Engineering a nanobody against a DUF4240 domain-containing protein

The target is a DUF4240 domain-containing protein from Actinomycetes, possibly one domain of it: MLPTPEHEDRFWSLLEEAWAPQSKKTNKARRKLAERRPGKDVDVEDLEEAWEDVQEHLEAACAELTTEELTDLDRVVERKLYNLDRADLQEVTDGSDDGFLYARGFIVAMGRTYYEAAKAEPRLAVPDAEAEEMCYLFAHLNQNRFGTFPETNSGISRESCSNPTGWPTLTN

The starting binder is a nanobody of 116 residues: QLQLVESGGGLVQAGGSLRLSCTASGSTYKQGWFRQGPGKEREFVAYIYMSSGNTYYADSVKGRFTISRDNAKNTLYLQMNSLKSEDTAVYYCAANPAGVWYIQVWGKGTRVTVSS

The predicted pose of the binder on its target:
């Protein structure tokens, strides 16, 4: 099953609402991630620290969602991670299989604008930045509340090297 | 294994107050309260996070319920004020153990009945 545009809009809206209480300085730094010169180093320590609070807001905002709603949000995250599963992005992030998954989690966690910018220009990715929690947030909420890991039935995987179009040697 | 023991449930008139308690056997990442009313799915009430101290509430209880902790007793509280008939439910303590934040453990629940 594919996520709908409405599911995607809901995900990004929830994420932006969770970022909104963070400081003006932090949110300015987050928005400027996409505006960097490709390949230029950036210190994301303040963003990584703020992400802990953003995760709390997301968990609380989603605490009453149904299995169907949480599964639809997990489908969105799964697809966004899958679309970043590419050799050119891994090269910038220099991760192991799990490290690359968590680096893609960071790209999603920073919001739609940065997600689209890094997807279009891999050199905007930040080499040492990770957000493991983003990769499974809605799946873990469903497991915690309902006792089961959700079945997305998507035919794709968030695992590294699973997207054939992102790894040219795998498609040939 | 983390164990949770709730107490403090009972019968109370609308407009009244109750305080629920939950004692945890170990260290936690976050703790909270959920409730399940007759014929309903279990719903979120409140969370508290150990590291940040931040608290979060469902809209239906904001301003009426307060979640808190006594760290010395490793005990979570839910102060419920201005109770309404729709607050009638079995209240469950929930906690995520320290070190395994993605795992959630549940208490057996304590019943709260709000009479009109």
């Amino acid at each position: 099953m594919l996520p709908t545009p409405e599911h995607e809009d809901r995900f990004w809206s929830l994420l932006e609402e969770a970022w909104a209480p963070q400081s003006k300085k932090t949110n300015k730094a987050r928005r400027k991630l996409a505006e960097r010169r490709p390949g230029k180093d950036v210190d994301v320590e303040d963003l990584e620290e703020a992400w802990e609070d953003v995760q709390e807001h997301l968990e609380a905002a989603c605490a009453e969602l149904t299995t169907e709603e949480l599964t639809d949000l997990d489908r969105v995250v799964e697809r966004k991670l899958y679309n970043l599963d590419r050799a050119d992005l891994q090269e910038v992030t220099d991760g192991s299989d799990d490290g690359f998954l968590y680096a893609r989690g960071f790209i999603v966690a920073m919001g739609r604008t940065y997600y689209e910018a890094a997807k279009a220009e891999p050199r905007l990715a930040v080499p040492d930045a990770e957000a493991e929690e983003m990769c499974y947030l809605f799946a873990h909420l469903n497991q915690n509340r309902f006792g089961t890991f959700p079945e997305t039935n998507s035919g794709i995987s968030r695992e590294s090297c699973s997207n054939p179009t992102g790894w040219p040697t795998l498609t040939n | 294994q983390l164990q949770l023991v709730e107490s403090g449930g009972g019968l109370v008139q609308a407009g009244g107050s109750l305080r629920l308690s939950c004692t945890a056997s170990g260290s936690t990442y976050k703790q909270g309260w959920f409730r399940q009313g007759p014929g309903k799915e279990r719903e979120f009430v409140a969370y508290i996070y150990m590291s940040s101290g931040n608290t979060y509430y469902a809209d239906s209880v904001k301003g009426r319920f307060t979640i808190s902790r006594d760290n010395a007793k490793n005990t979570l509280y839910l102060q419920m004020n201005s109770l309404k008939s729709e607050d009638t439910a079995v209240y469950y303590c929930a906690a995520n153990p320290a070190g395994v934040w993605y795992i959630q453990v549940w208490g057996k629940g304590t019943r709260v009945t709000v009479s009109s």

The site is mostly helical and has two parts. One runs from target D53 to E64 and mixes acidic side chains, including E56 and E59, with the small nonpolar A60 and A63. The other includes target E132, E133 and the stretch from H140 to R145. Numbering is sequential along each chain and follows no antibody scheme.

The structures and outcomes all come from a prediction model, and nothing is measured in a laboratory. Each mutant is made from the best binder so far, called the template, and is compared with it.

1. The first mutant changes Y to L at position 56, in the binder's CDR2, and its predicted affinity is far lower. The tyrosine hydrogen-bonds to target E56 and lies against target E56, H57 and A60, whereas the mutant cannot be placed reliably on the target. Leucine is hydrophobic but has neither a hydroxyl nor a flat ring, and either loss may matter.

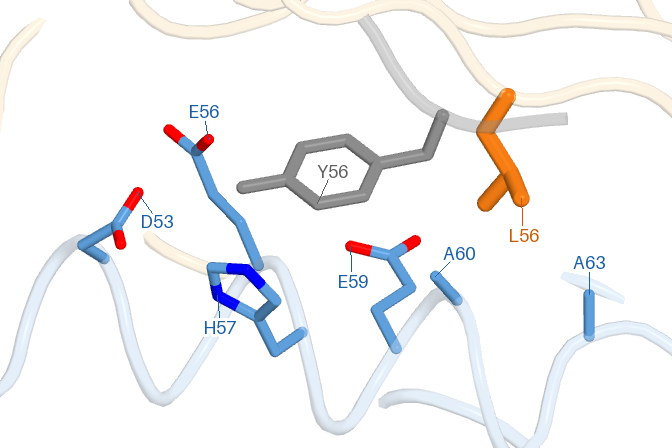
Y to L at binder position 56, with the old side chain in gray, the new one in orange, and target residues including E56, H57 and A60 in blue. Dashes in these pictures mark polar contacts in a single prediction; the discussion ignores those that don't recur across predictions.

2. Changing Y to R at position 49, also in CDR2, gives a mutant that comes out far behind in the prediction. The template's ring rests on target E56 and hydrogen-bonds to E59, but with arginine no dependable binding mode emerges. A positive charge might seem suited to these glutamates, yet it apparently cannot replace the fit of the ring.

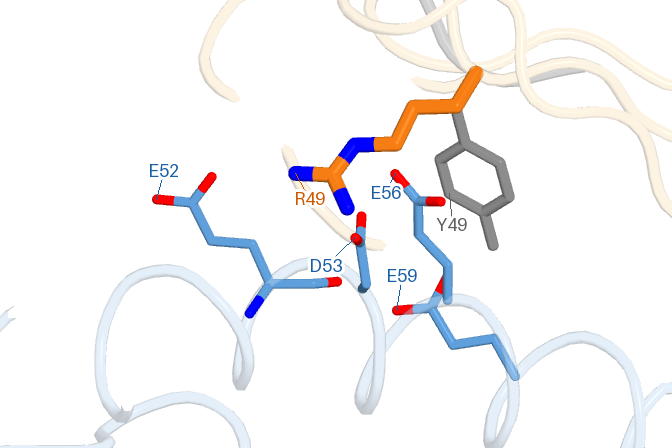
Y to R at binder position 49, overlaid on the template's pose near target E52, D53, E56 and E59.

3. This mutant combines K to R at position 30 in CDR1 with Y to W at position 102 and I to Y at position 103 in CDR3. It scores above the template and replaces it. Binder R30 keeps the salt bridge to target E59, W102 still lies against target H140, and position 103 still only grazes target N144. Binder Y47 also gains contact with target A60. The broader charged group or the larger rings may fit better, but no single mutation can take the credit.

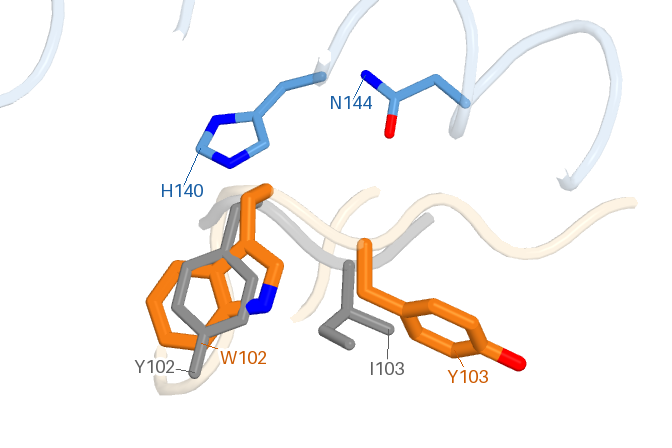
Y to W at binder position 102 and I to Y at position 103, with target H140 and N144.

4. With G to Y at position 99 in CDR3, predicted affinity is higher, and the mutation is carried forward. Neither residue makes a lasting contact with the target, so direct contacts do not explain the gain. Replacing a flexible glycine may help to shape the loop.

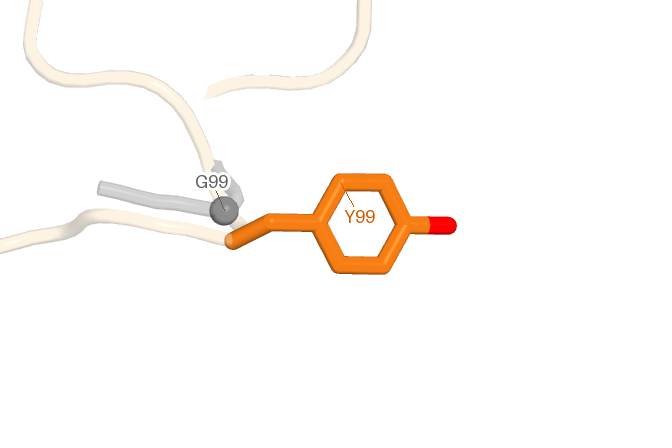
G to Y at binder position 99, with no target residue near enough to be drawn.

5. The next mutant carries R to Q at position 30, Y to N at position 49 and W to Y at position 101. It scores far below the template, and its placement is uncertain. In the template, R30 pairs with target E59 and now also hydrogen-bonds to target N144, Y49 engages target E56 and E59, and W101 leans on target E133. Removing a charge and shrinking two aromatic side chains probably weakens both parts of the interface, though the effects cannot be separated.

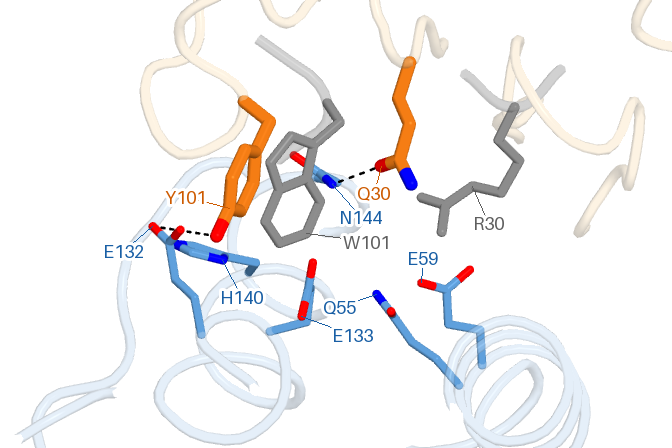
W to Y at binder position 101 and R to Q at position 30, with target residues including E59, E133 and N144.

6. Y to R at position 49 is tried again, now on the current template, and predicted affinity is much lower. The tyrosine's contacts with target E56 and E59 give way to a complex that cannot be modelled with confidence. The same result in two backgrounds suggests that arginine suits this position poorly.

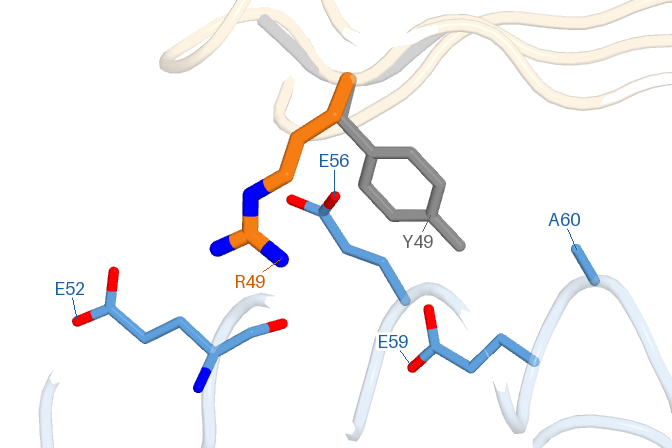
Y to R at binder position 49, superimposed on the template's pose beside target E52, E56, E59 and A60.

7. Here R to K at position 30, Y to P at position 99 and W to Y at position 102 are made together. The mutant falls far behind in the prediction and has no trustworthy docked structure. The template's R30 links target E59 and N144, while its W102 touches target H140 and forms a backbone hydrogen bond with N144. Two mutations restore starting residues, and the third puts proline at a position with no stable target contact. Proline may distort CDR3, but the reversions could also contribute.

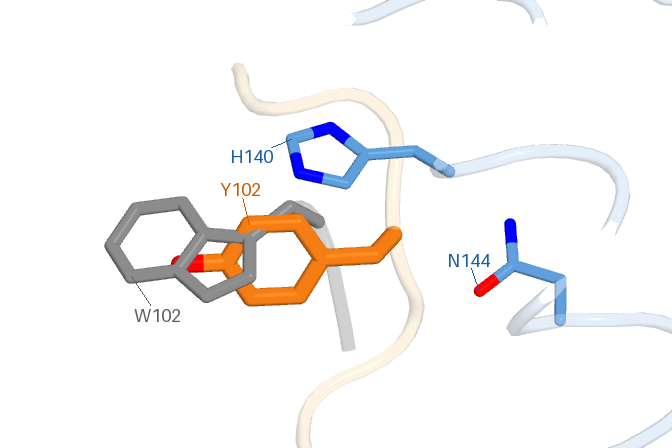
W to Y at binder position 102, with target H140 and N144.

8. A mutant with R to N at position 30, Y to N at position 47 and N to R at position 54 has far lower predicted affinity. Besides the links from R30 to target E59 and N144, the template has Y47 against target A60 and N54 hydrogen-bonded to target D53 and E56. The mutant's contacts are too uncertain to read. Any attraction between the new arginine and the acidic helix appears insufficient to offset what is removed.

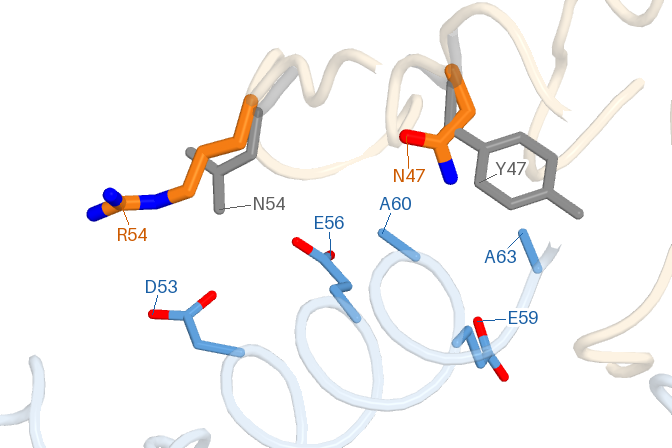
N to R at binder position 54 and Y to N at position 47, overlaid on the template's pose near target D53, E56 and A60.

9. The mutations Y to N at position 29, R to H at position 30 and W to L at position 102 together score far below the template, leaving no reliable arrangement of the two proteins. In the template, Y29 hydrogen-bonds to target Q55 and E59, next to the R30 salt bridge. Asparagine has less reach than tyrosine, histidine is mostly uncharged, and leucine offers target H140 less surface than tryptophan. Any of these could account for the loss.

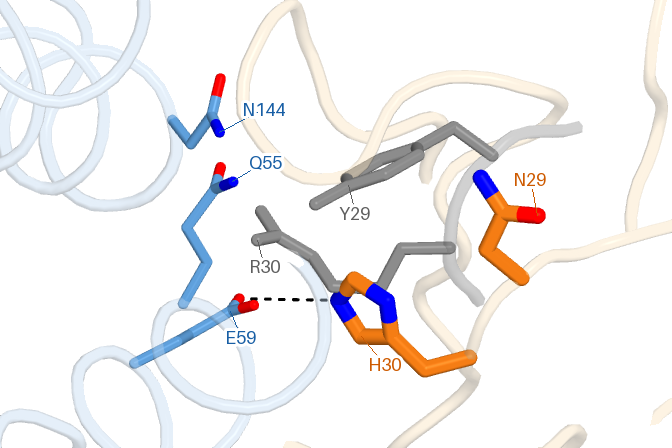
R to H at binder position 30 and Y to N at position 29, with target Q55, E59 and N144.

10. The single mutation Y to K at position 47, at the start of CDR2, comes out far behind in the prediction. The tyrosine covers target A60, while the lysine mutant finds no convincing position on the target. Alanine offers only a methyl group, which probably suits a ring better than a charged side chain, even with glutamates nearby.

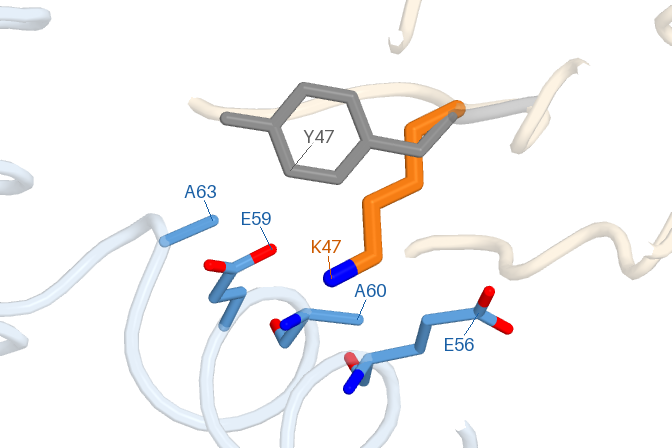
Y to K at binder position 47, placed on the template's pose with target E56, E59, A60 and A63.

11. This mutant has S to N at position 52, Y to E at position 56 and W to R at position 102. Its predicted affinity is much lower, and its binding mode is unresolved. The template's S52 and Y56 both hydrogen-bond to target E56, and its W102 meets target H140 and N144. The mutant gives up two rings and brings a negative charge toward an acidic helix. Repulsion is plausible, although the first mutant shows that replacing binder Y56 can be costly without it.

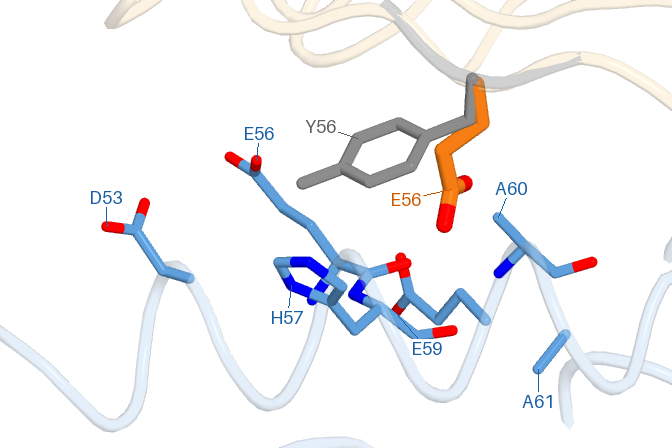
Y to E at binder position 56, overlaid on the template's pose among target residues including E56, H57 and A60.

12. Changing N to V at position 96, near the start of CDR3, gives higher predicted affinity, and this mutant becomes the template. The asparagine hydrogen-bonds to target N144, which the valine merely brushes. However, hydrogen bonds involving backbone atoms appear from binder W101 and Q104 to target N144, and from binder F44 to target E64. Giving up one polar contact may let neighboring residues settle more favorably around N144.

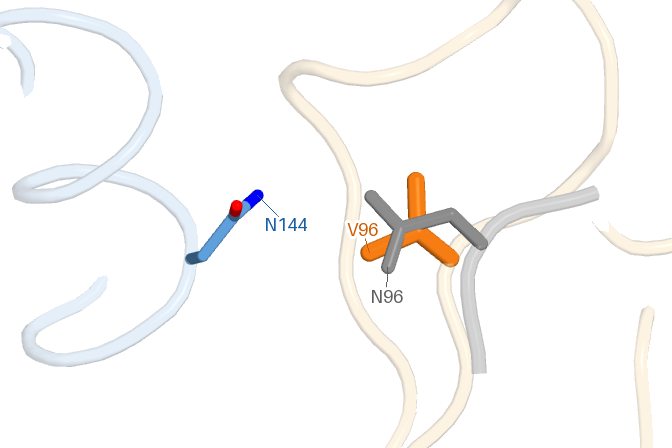
N to V at binder position 96, beside target N144.

13. With Y to D at position 29 in CDR1, the mutant scores below the template. The tyrosine hydrogen-bonds to target Q55 and E59 and rests against the latter, whereas aspartate holds no consistent contact. Binder R30 loses its bond to target N144. Around target E64, binder F44 loses its backbone bond and E43 is no longer close, while binder D59 gains a backbone bond but brings its own negative charge near. A short acidic side chain at position 29 probably cannot reach the old partners and may be repelled by target E59.

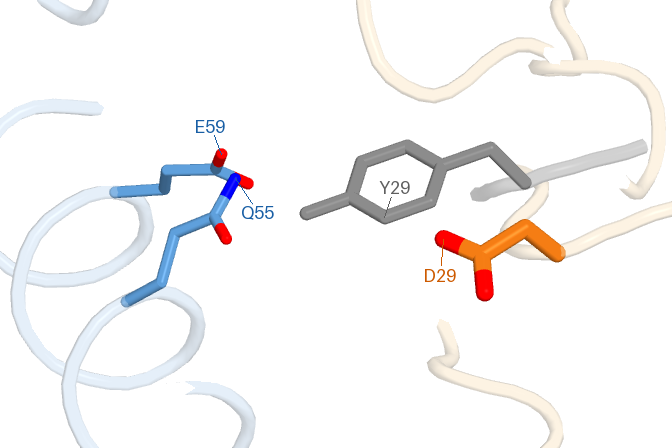
Y to D at binder position 29, with target Q55 and E59.

14. R to A at position 30 puts the mutant far behind in the prediction. Alanine can form neither the salt bridge to target E59 nor the side-chain hydrogen bond to N144, and no credible complex is found. This mutation isolates position 30 and suggests that its long, charged side chain helps to anchor the binder across both parts of the site.

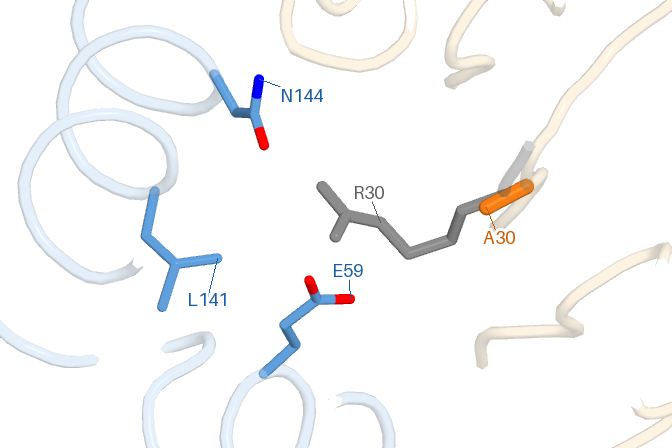
R to A at binder position 30, superimposed on the template's pose near target E59, L141 and N144.

15. Combining R to K at position 30, Y to I at position 103 and Q to E at position 104 gives far lower predicted affinity. Lysine keeps the salt bridge to target E59 but lacks arginine's bond to target N144, and binder W101 also loses its backbone bond to that residue. Position 103 remains only lightly in touch with the target. Binder E104 still lies against target N144, now bonding backbone to backbone, and adds a salt bridge to target R145. The thinner network around N144 may outweigh the new ion pair, though no one mutation can be blamed.

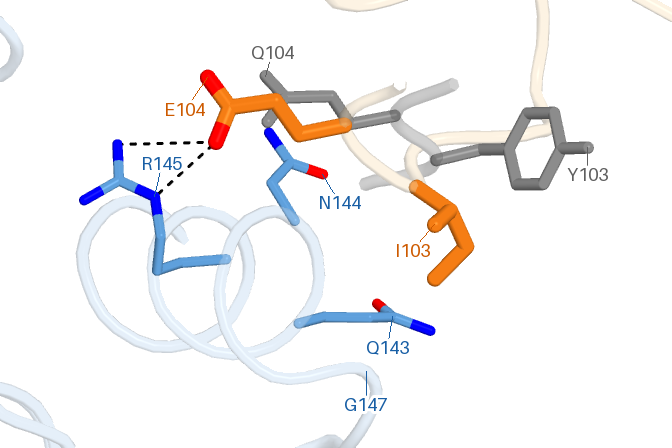
Q to E at binder position 104 and Y to I at position 103, with target Q143, N144, R145 and G147.

The best design overall is mutant 12, whose interface is modelled with confidence and whose predicted affinity is far higher than that of the starting nanobody. It carries K to R at position 30, N to V at position 96, G to Y at position 99, Y to W at position 102 and I to Y at position 103.

Its sequence is: QLQLVESGGGLVQAGGSLRLSCTASGSTYRQGWFRQGPGKEREFVAYIYMSSGNTYYADSVKGRFTISRDNAKNTLYLQMNSLKSEDTAVYYCAAVPAYVWWYQVWGKGTRVTVSS

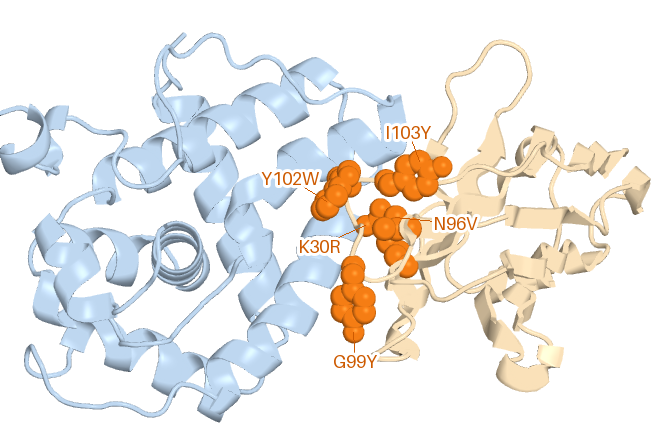
The whole final complex, with the target in pale blue, the binder in pale orange and the side chains that differ from the start as orange spheres.

Along the target's acidic helix, the predictions favor tyrosines at binder positions 29, 47, 49 and 56. Their rings lie on target E56, H57, E59, A60 and A63, and all but Y47 add hydrogen bonds, supported by the small polar S52 and N54 of the binder. At position 30 they favor arginine, which reaches both target E59 and N144.

In the other part of the site, the favored binder sets W101 against target E132 and E133, W102 against target H140 and Q143, Q104 against target N144 and W106 against target R145, although none of these is tested alone. Valine at binder position 96 and tyrosine at 99 each raise predicted affinity with little or no direct contact. The predictions argue against shortening R30 to a neutral residue, putting leucine at position 56, or trading the interface tyrosines for charged side chains, even positive ones that seem to complement this acidic surface.